# Changing a minibinder against a Beggiatoa Xcc1710-like protein

The target is the Xcc1710-like domain-containing protein from Beggiatoa.

Target sequence: MMKLHLDGADNIYFVQAYDHDSVTIREKRYCDNLLVMPKRLEIWTATAFAALTIADFSLLTTWKPEVVLLGTADKLRFPPTEILSSLIQQGIGVEVMDRYAACRTFNILVAEGRDVAAALLFH

Starting binder sequence: MEIKLTYEEAREARFLVLAFLDGEISEEELKEKIEKQGPESKKYVIMAYKALKNEKMEGQPEVAERLEELKKLAEKYEKELQ

Backbone model:
Amino acid sequence: MMKLHLDGADNIYFVQAYDHDSVTIREKRYCDNLLVMPKRLEIWTATAFAALTIADFSLLTTWKPEVVLLGTADKLRFPPTEILSSLIQQGIGVEVMDRYAACRTFNILVAEGRDVAAALLFH
Amino acid sequence: MEIKLTYEEAREARFLVLAFLDGEISEEELKEKIEKQGPESKKYVIMAYKALKNEKMEGQPEVAERLEELKKLAEKYEKELQ
């Protein structure tokens, strides 16, 4: 049975808007790479897709979401499997998509009540 | 509104909605497959539209257009389930 997390949901992050350079969440515009879950948000230490390392995912292994949506900036790109190994080894699902798809997938999964993380890259 | 889908049924409905928004399947294919799954999947379409309706999607005109099609479908299902 799913409970809907829609209009009037308290303390739940949803993406309100995005453009080429930013994502807006709870009235705040973020131009930095971002990690977001329904109840957590942090500026992400990862700098760019091409520079991703295993260490960039360490906070997510602490947060232990059901699934991580890796938004690979303006287009879909696939990272080496090795950099995702810590998430995979802990049974955390990983789905790779462009940043725009990650934002809408995040909102749908949050509305389902899922413990989803979006890891958003701008570059 | 409560949606009584198994995990796998919800995942399948989610895949169909996202595939439609991404342009991977047509509106007719989305309708056909959702309606074959039944009324709980129609409720899923309504929920998915509501989750996205206030999201401002700058730079994604094709997705925004498909979201308008999804709106019409969600409204149809909402009337059916009243």

Every structure here is modelled, so each effect on binding is a prediction rather than a measurement.

## Tyr44 to Arg, Met57 to Trp

In the starting binder, our first template, Tyr44 touches target Met2 and hydrogen bonds to target Glu112, while Met57 rests against target Tyr18. Do Arg and Trp raise, lower or preserve binding?

They lower predicted binding sharply. Arg44 forms a salt bridge with Glu112 but leaves Met2, and Trp57 adds target Arg104. Binder Ile3 also loses its backbone hydrogen bond to Met2. A charge pair may be a poor substitute for ring packing, though either change could be responsible.

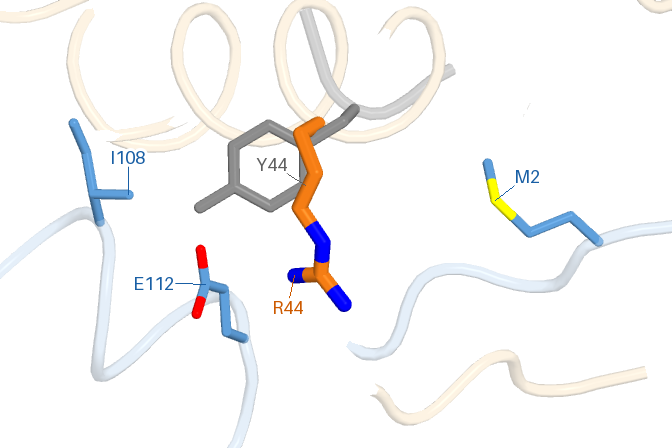
Tyr44 to Arg, with the old side chain gray, the new one orange, and target Met2, Ile108 and Glu112 blue. In every panel, a dashed line is a polar contact in that particular model; the text follows the consensus of the predictions, so the two can differ.

## Glu2 to Phe, Met57 to Val

Binder Glu2 lies against target Met1, and binder Met57 against target Tyr18. We need something at least as good as the template: does this variant clear that bar?

No, it is predicted to fall short. Both new residues keep those partners, but binder Gln60 slips off Tyr18. The shorter valine may support that neighborhood less well.

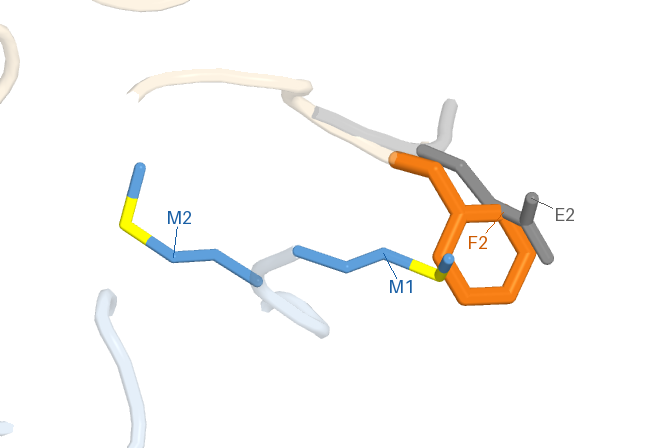
Glu2 to Phe beside target Met1 and Met2.

## Tyr44 to Ala, Lys50 to Phe

On the binder's third helix, Tyr44 spans target Met2 and Glu112, and Lys50 meets target Leu6. Would these changes be a step backward?

Yes, modelled binding worsens greatly. Phe50 still meets Leu6, but Ala44 holds no lasting contact, and the backbone bond to Met2 goes again. Removing the ring probably leaves a gap.

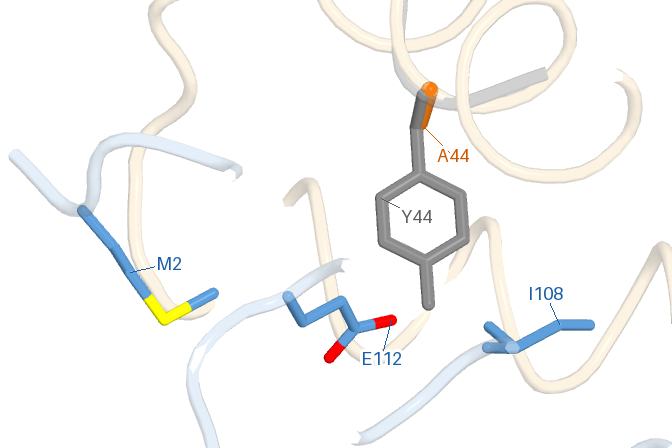
Tyr44 to Ala with target Met2, Ile108 and Glu112.

## Arg14 to Lys, Val17 to Leu

On the binder's first helix, Arg14 lies across target Ile108 and Leu109 and forms a salt bridge with Glu112; Val17 grazes Ile108. Is this pair an upgrade?

No, a large predicted downgrade. Lys14 keeps the packing without the salt bridge, and Leu17 has no stable partner. Arginine's longer reach may matter, although the leucine could share the blame.

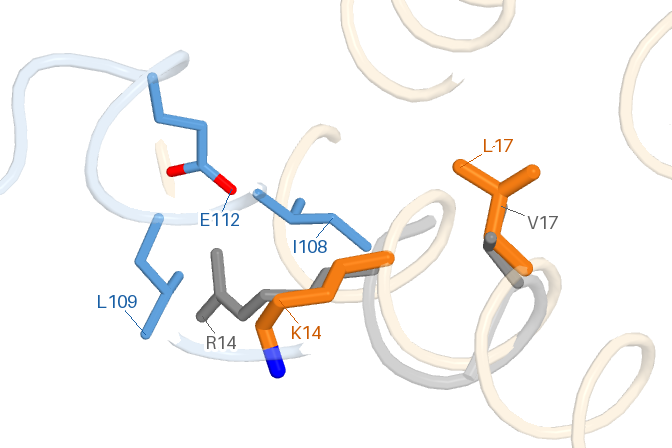
Arg14 to Lys and Val17 to Leu near target Ile108, Leu109 and Glu112.

## Glu2 to Asp, Tyr44 to Trp

Binder Glu2 contacts target Met1, and binder Tyr44 contacts target Met2 and Glu112. True or false: these changes would boost affinity?

False; computed affinity goes down. Asp2 lets go of Met1. Trp44 hydrogen bonds to Glu112 but trades Met2 for target Ile108, and binder Arg14 loses its salt bridge, perhaps disturbed by the larger ring.

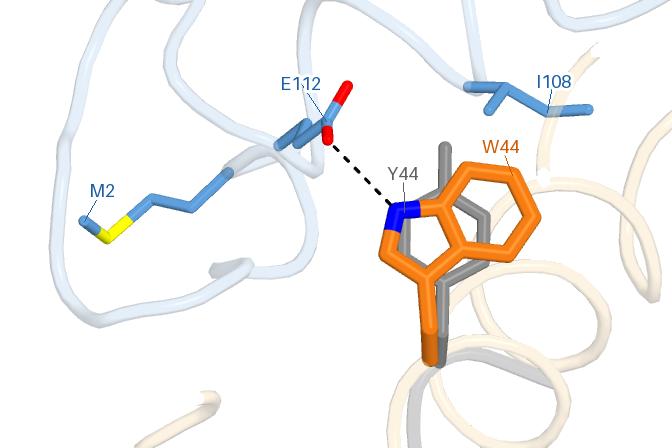
Tyr44 to Trp with target Met2, Ile108 and Glu112.

## Leu18 to Phe, Leu21 to Tyr

In the binder's first helix, Leu18 covers target Thr105 and Ile108, while Leu21 has no regular target partner. Do two aromatic rings raise, lower or preserve binding?

They lower it greatly in the prediction. Phe18 keeps both contacts and Tyr21 reaches target Arg104, but binder Asp22 loses its salt bridge to that arginine. The added bulk may displace the pairing.

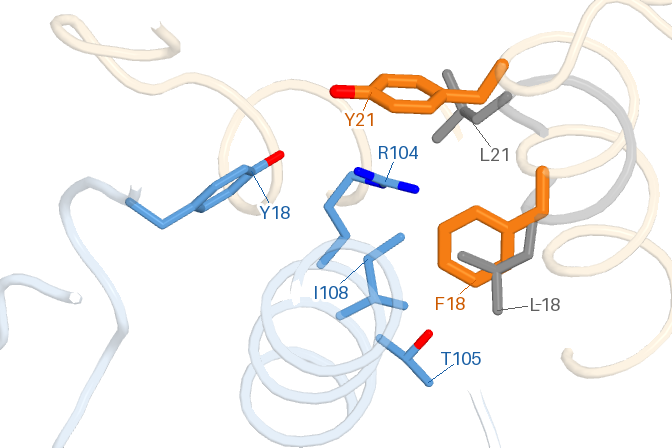
Leu18 to Phe and Leu21 to Tyr among target Tyr18, Arg104, Thr105 and Ile108.

## Ala10 to Met, Lys56 to Ile

Binder Ala10 touches target Met2. Lys56, on the binder's strand, contacts target Ala17 and makes backbone hydrogen bonds with Gln16 and Tyr18. Is this variant at least as good as the template?

Yes, it is predicted to roughly match it, though the template stays. Met10 adds target Glu112, while binder Ile3 and Tyr44 each lose an interaction with Met2. Ile56 preserves the strand pairing, presumably because those bonds use the backbone.

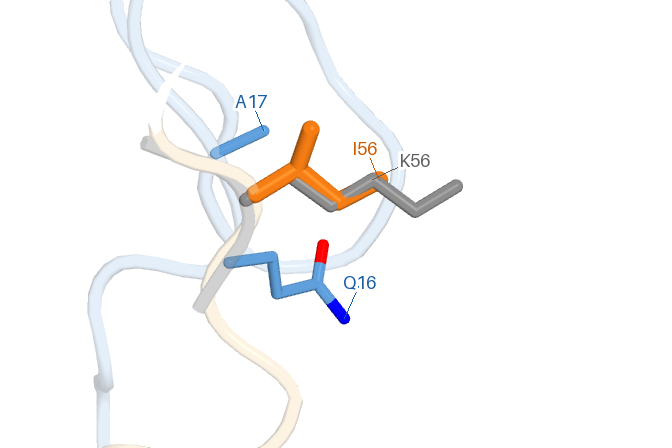
Lys56 to Ile alongside target Gln16 and Ala17.

## Met47 to Ile, Ala48 to Val

From the binder's third helix, Met47 reaches target Leu4 and Ala111, and Ala48 sits against target Ile108. Would this pair set the binder back?

Yes, expected binding is much worse. Ile47 keeps only Leu4, while Val48 stays on Ile108. Both side chains branch close to the backbone, which may strain the helix or crowd a close fit.

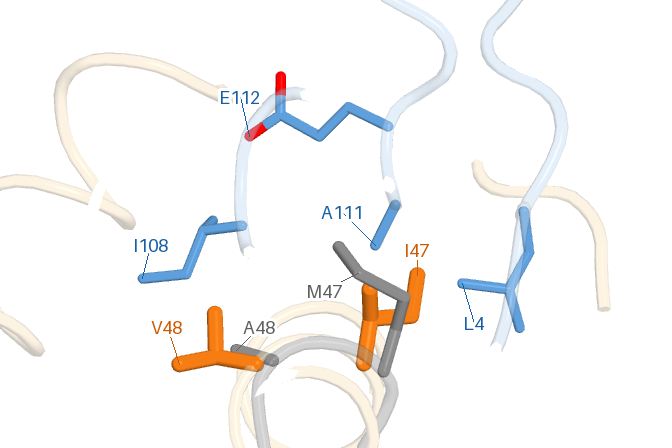
Met47 to Ile and Ala48 to Val with target Leu4, Ile108, Ala111 and Glu112.

## Leu5 to Gln, Ala51 to Gly

Binder Leu5 leans on target Met2, and binder Ala51 brushes target Leu6, Asn107, Ile108 and Ala111. Are these changes an upgrade?

No, a steep computed downgrade. Gln5 and binder residues 2 and 3 release the target's first two methionines, and Gly51 only skims Asn107 and Ala111. Lost hydrophobic packing and a helix loosened by glycine are both plausible causes.

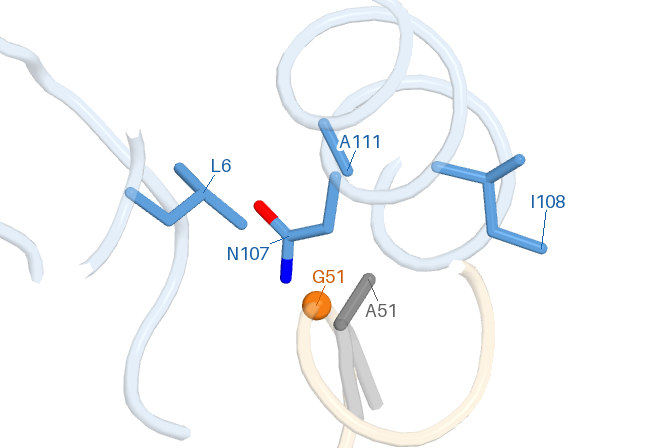
Ala51 to Gly near target Leu6, Asn107, Ile108 and Ala111.

## Leu18 to Val, Tyr44 to Phe

Binder Leu18 covers target Thr105 and Ile108; binder Tyr44 touches target Met2 and hydrogen bonds to Glu112. True or false: this pair would increase affinity?

False; predicted affinity stays about level, and the template is retained. Val18 touches its partners only lightly. Phe44 lies against Ile108 and Glu112 without the hydrogen bond, suggesting that the ring matters more than the hydroxyl.

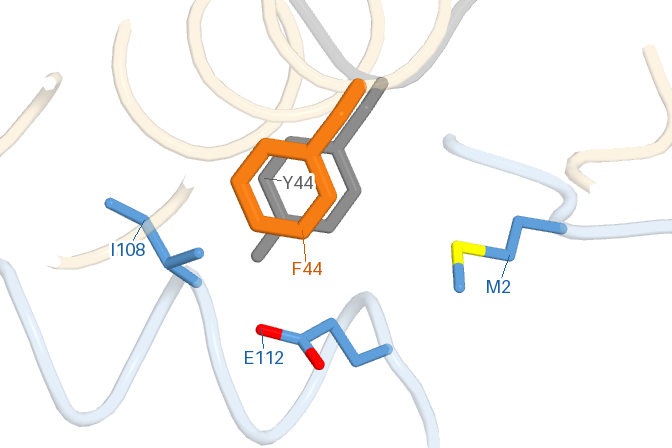
Tyr44 to Phe with target Met2, Ile108 and Glu112.

## Ala51 to Glu, Lys56 to Thr

Binder Ala51 brushes the target helix around Asn107, and binder Lys56 pairs with the backbone of target Gln16 and Tyr18. Does binding rise, fall or hold?

Modelled binding falls a long way. Thr56 keeps the pairing, Glu51 presses against target Asn107 and Ala111, and binder residues 2 and 3 lose their contacts. Position 51 may lack room for a charged side chain.

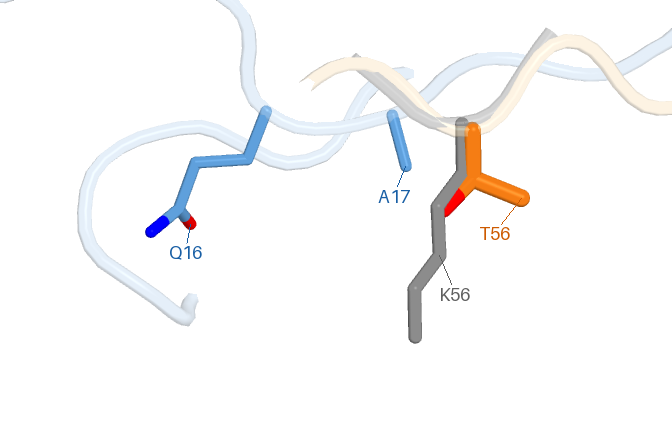
Lys56 to Thr alongside target Gln16 and Ala17.

## Val17 to Ile, Gly59 to Asn

Binder Val17 grazes target Ile108, while Gly59, in the loop after the binder's strand, makes no consistent contact. Does this variant at least equal the template?

Yes, it is predicted to surpass it, and both changes enter the template. Ile17 has no steady partner, but Asn59 contacts target Asp19 and hydrogen bonds to target Tyr100. Binder Gln60 gains a hydrogen bond to target Tyr18. This polar network probably outweighs the contacts lost at binder residues 2 and 3, though neither change is tested alone.

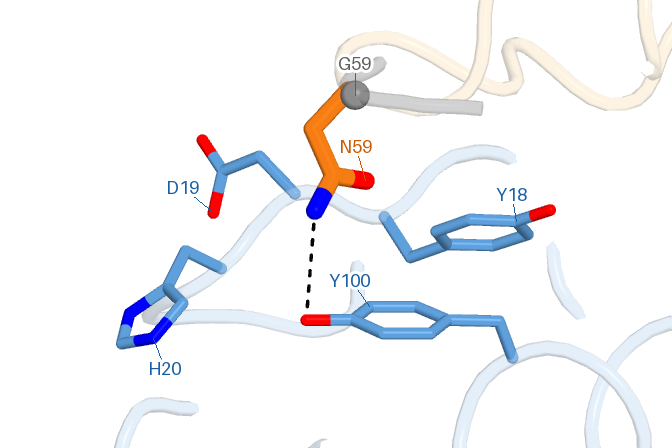
Gly59 to Asn among target Tyr18, Asp19, His20 and Tyr100.

## Ala51 to Leu, Asn59 to Thr

Binder Ala51 now rests on target Ile108, and binder Asn59 engages target Asp19 and Tyr100. Would replacing them be a step backward?

Yes, predicted binding worsens severely. Leu51 shifts to target Ala111, and binder Ala48 comes off Ile108. Thr59 touches target His20 in place of both former partners. Leucine may wedge the helices apart, and the missing hydrogen bond may add to the cost.

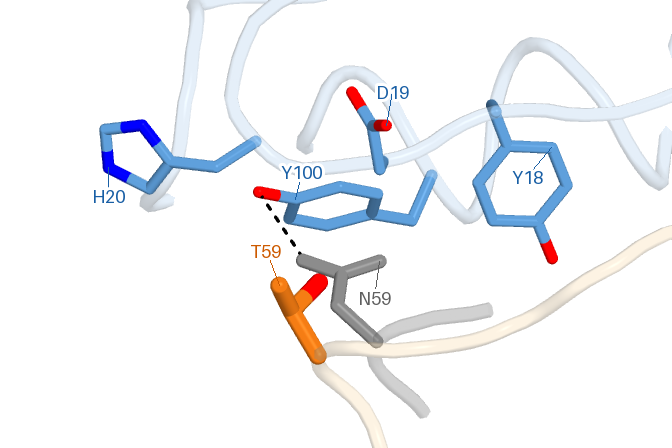
Asn59 to Thr among target Tyr18, Asp19, His20 and Tyr100.

## Lys50 to Glu, Gln60 to Arg

Binder Lys50 just reaches target Leu4. Binder Gln60 touches target Tyr100 and hydrogen bonds to Tyr18 and Arg104. Is this an upgrade?

No, a major downgrade in the model. Glu50 merely grazes target Leu6, while Arg60 gives up the glutamine's contacts and brings positive charge near Arg104. Repulsion and lost hydrogen bonds are likely contributors.

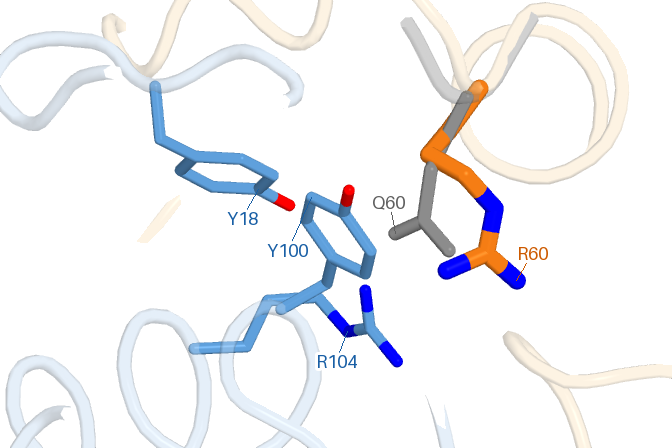
Gln60 to Arg near target Tyr18, Tyr100 and Arg104.

## Glu55 to Leu, Glu58 to Lys

Binder Glu55 contacts target Val15, Tyr18 and Arg104 and hydrogen bonds to Asn107. Binder Glu58 bonds to the Tyr18 backbone, with its negative charge near target Asp19. True or false: these changes would boost affinity?

True, computed affinity goes up, and both join the template. Leu55 gives up the hydrogen bond but extends its packing to target Gln16 and Ala17. Lys58 keeps the backbone bond and lies against Asp19, and binder residues 2 and 3 regain their contacts. Broader packing and relief of repulsion may both help.

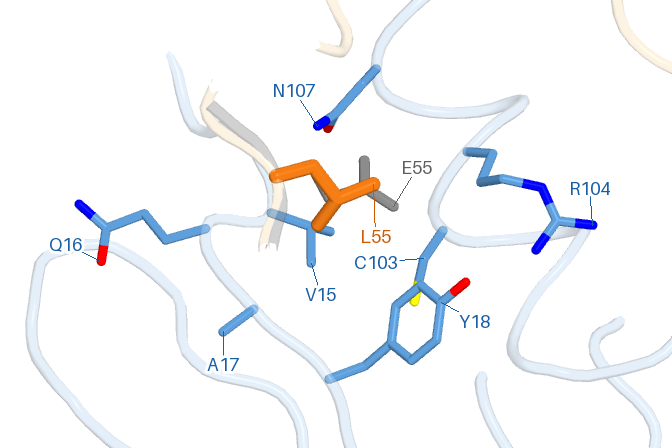
Glu55 to Leu with target Val15, Gln16, Ala17, Tyr18, Arg104 and Asn107.

## Ala51 to Tyr, Leu55 to Gly

Binder Ala51 sits on target Ile108, and binder Leu55 nestles against target Val15 through Tyr18 and Arg104. Do these changes raise, lower or preserve binding?

They lower predicted binding drastically. The binder cannot be placed reliably, so no contacts explain the result. Crowding at 51 and an empty space at 55 are reasonable guesses.

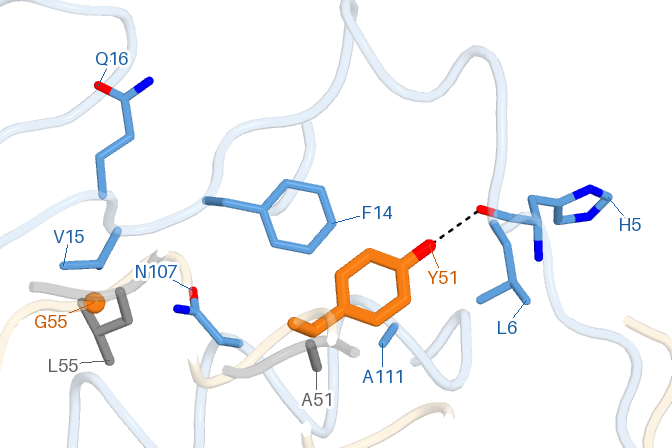
Ala51 to Tyr and Leu55 to Gly, with target residues including Leu6, Val15, Gln16, Asn107 and Ala111.

## What this target wants

The best design carries Val17 to Ile, Glu55 to Leu, Glu58 to Lys and Gly59 to Asn. Its interface is confidently modelled, and it is predicted to bind far better than the start.

Final sequence: MEIKLTYEEAREARFLILAFLDGEISEEELKEKIEKQGPESKKYVIMAYKALKNLKMKNQPEVAERLEELKKLAEKYEKELQ

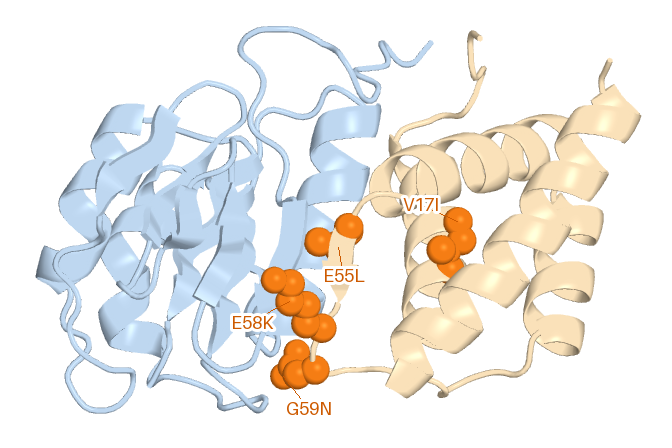
The final complex, with the target pale blue, the binder pale orange and the changed side chains as orange spheres.

Because the changes come in pairs, preferences at single positions are inferences. Against the target helix running through Arg104, Ile108 and Glu112, the predictions favor salt bridges from binder Arg14 and Asp22, a modest aliphatic residue at 18, Tyr or Phe at 44, flexible Met at 47, and alanines at 48 and 51.

Along target Gln16 to Asp19, they favor backbone pairing through binder positions 56 and 58, hydrophobic Leu at 55, and Lys over Glu at 58. Binder Asn59 and Gln60 supply neutral hydrogen bonding groups for target Tyr100, Tyr18 and Arg104.

The predictions disfavor variants that remove the binder's ring at 44, replace Ala51, put beta-branched residues at 47 and 48, or bring aromatic bulk from 18 and 21 or positive charge from 60 toward target Arg104.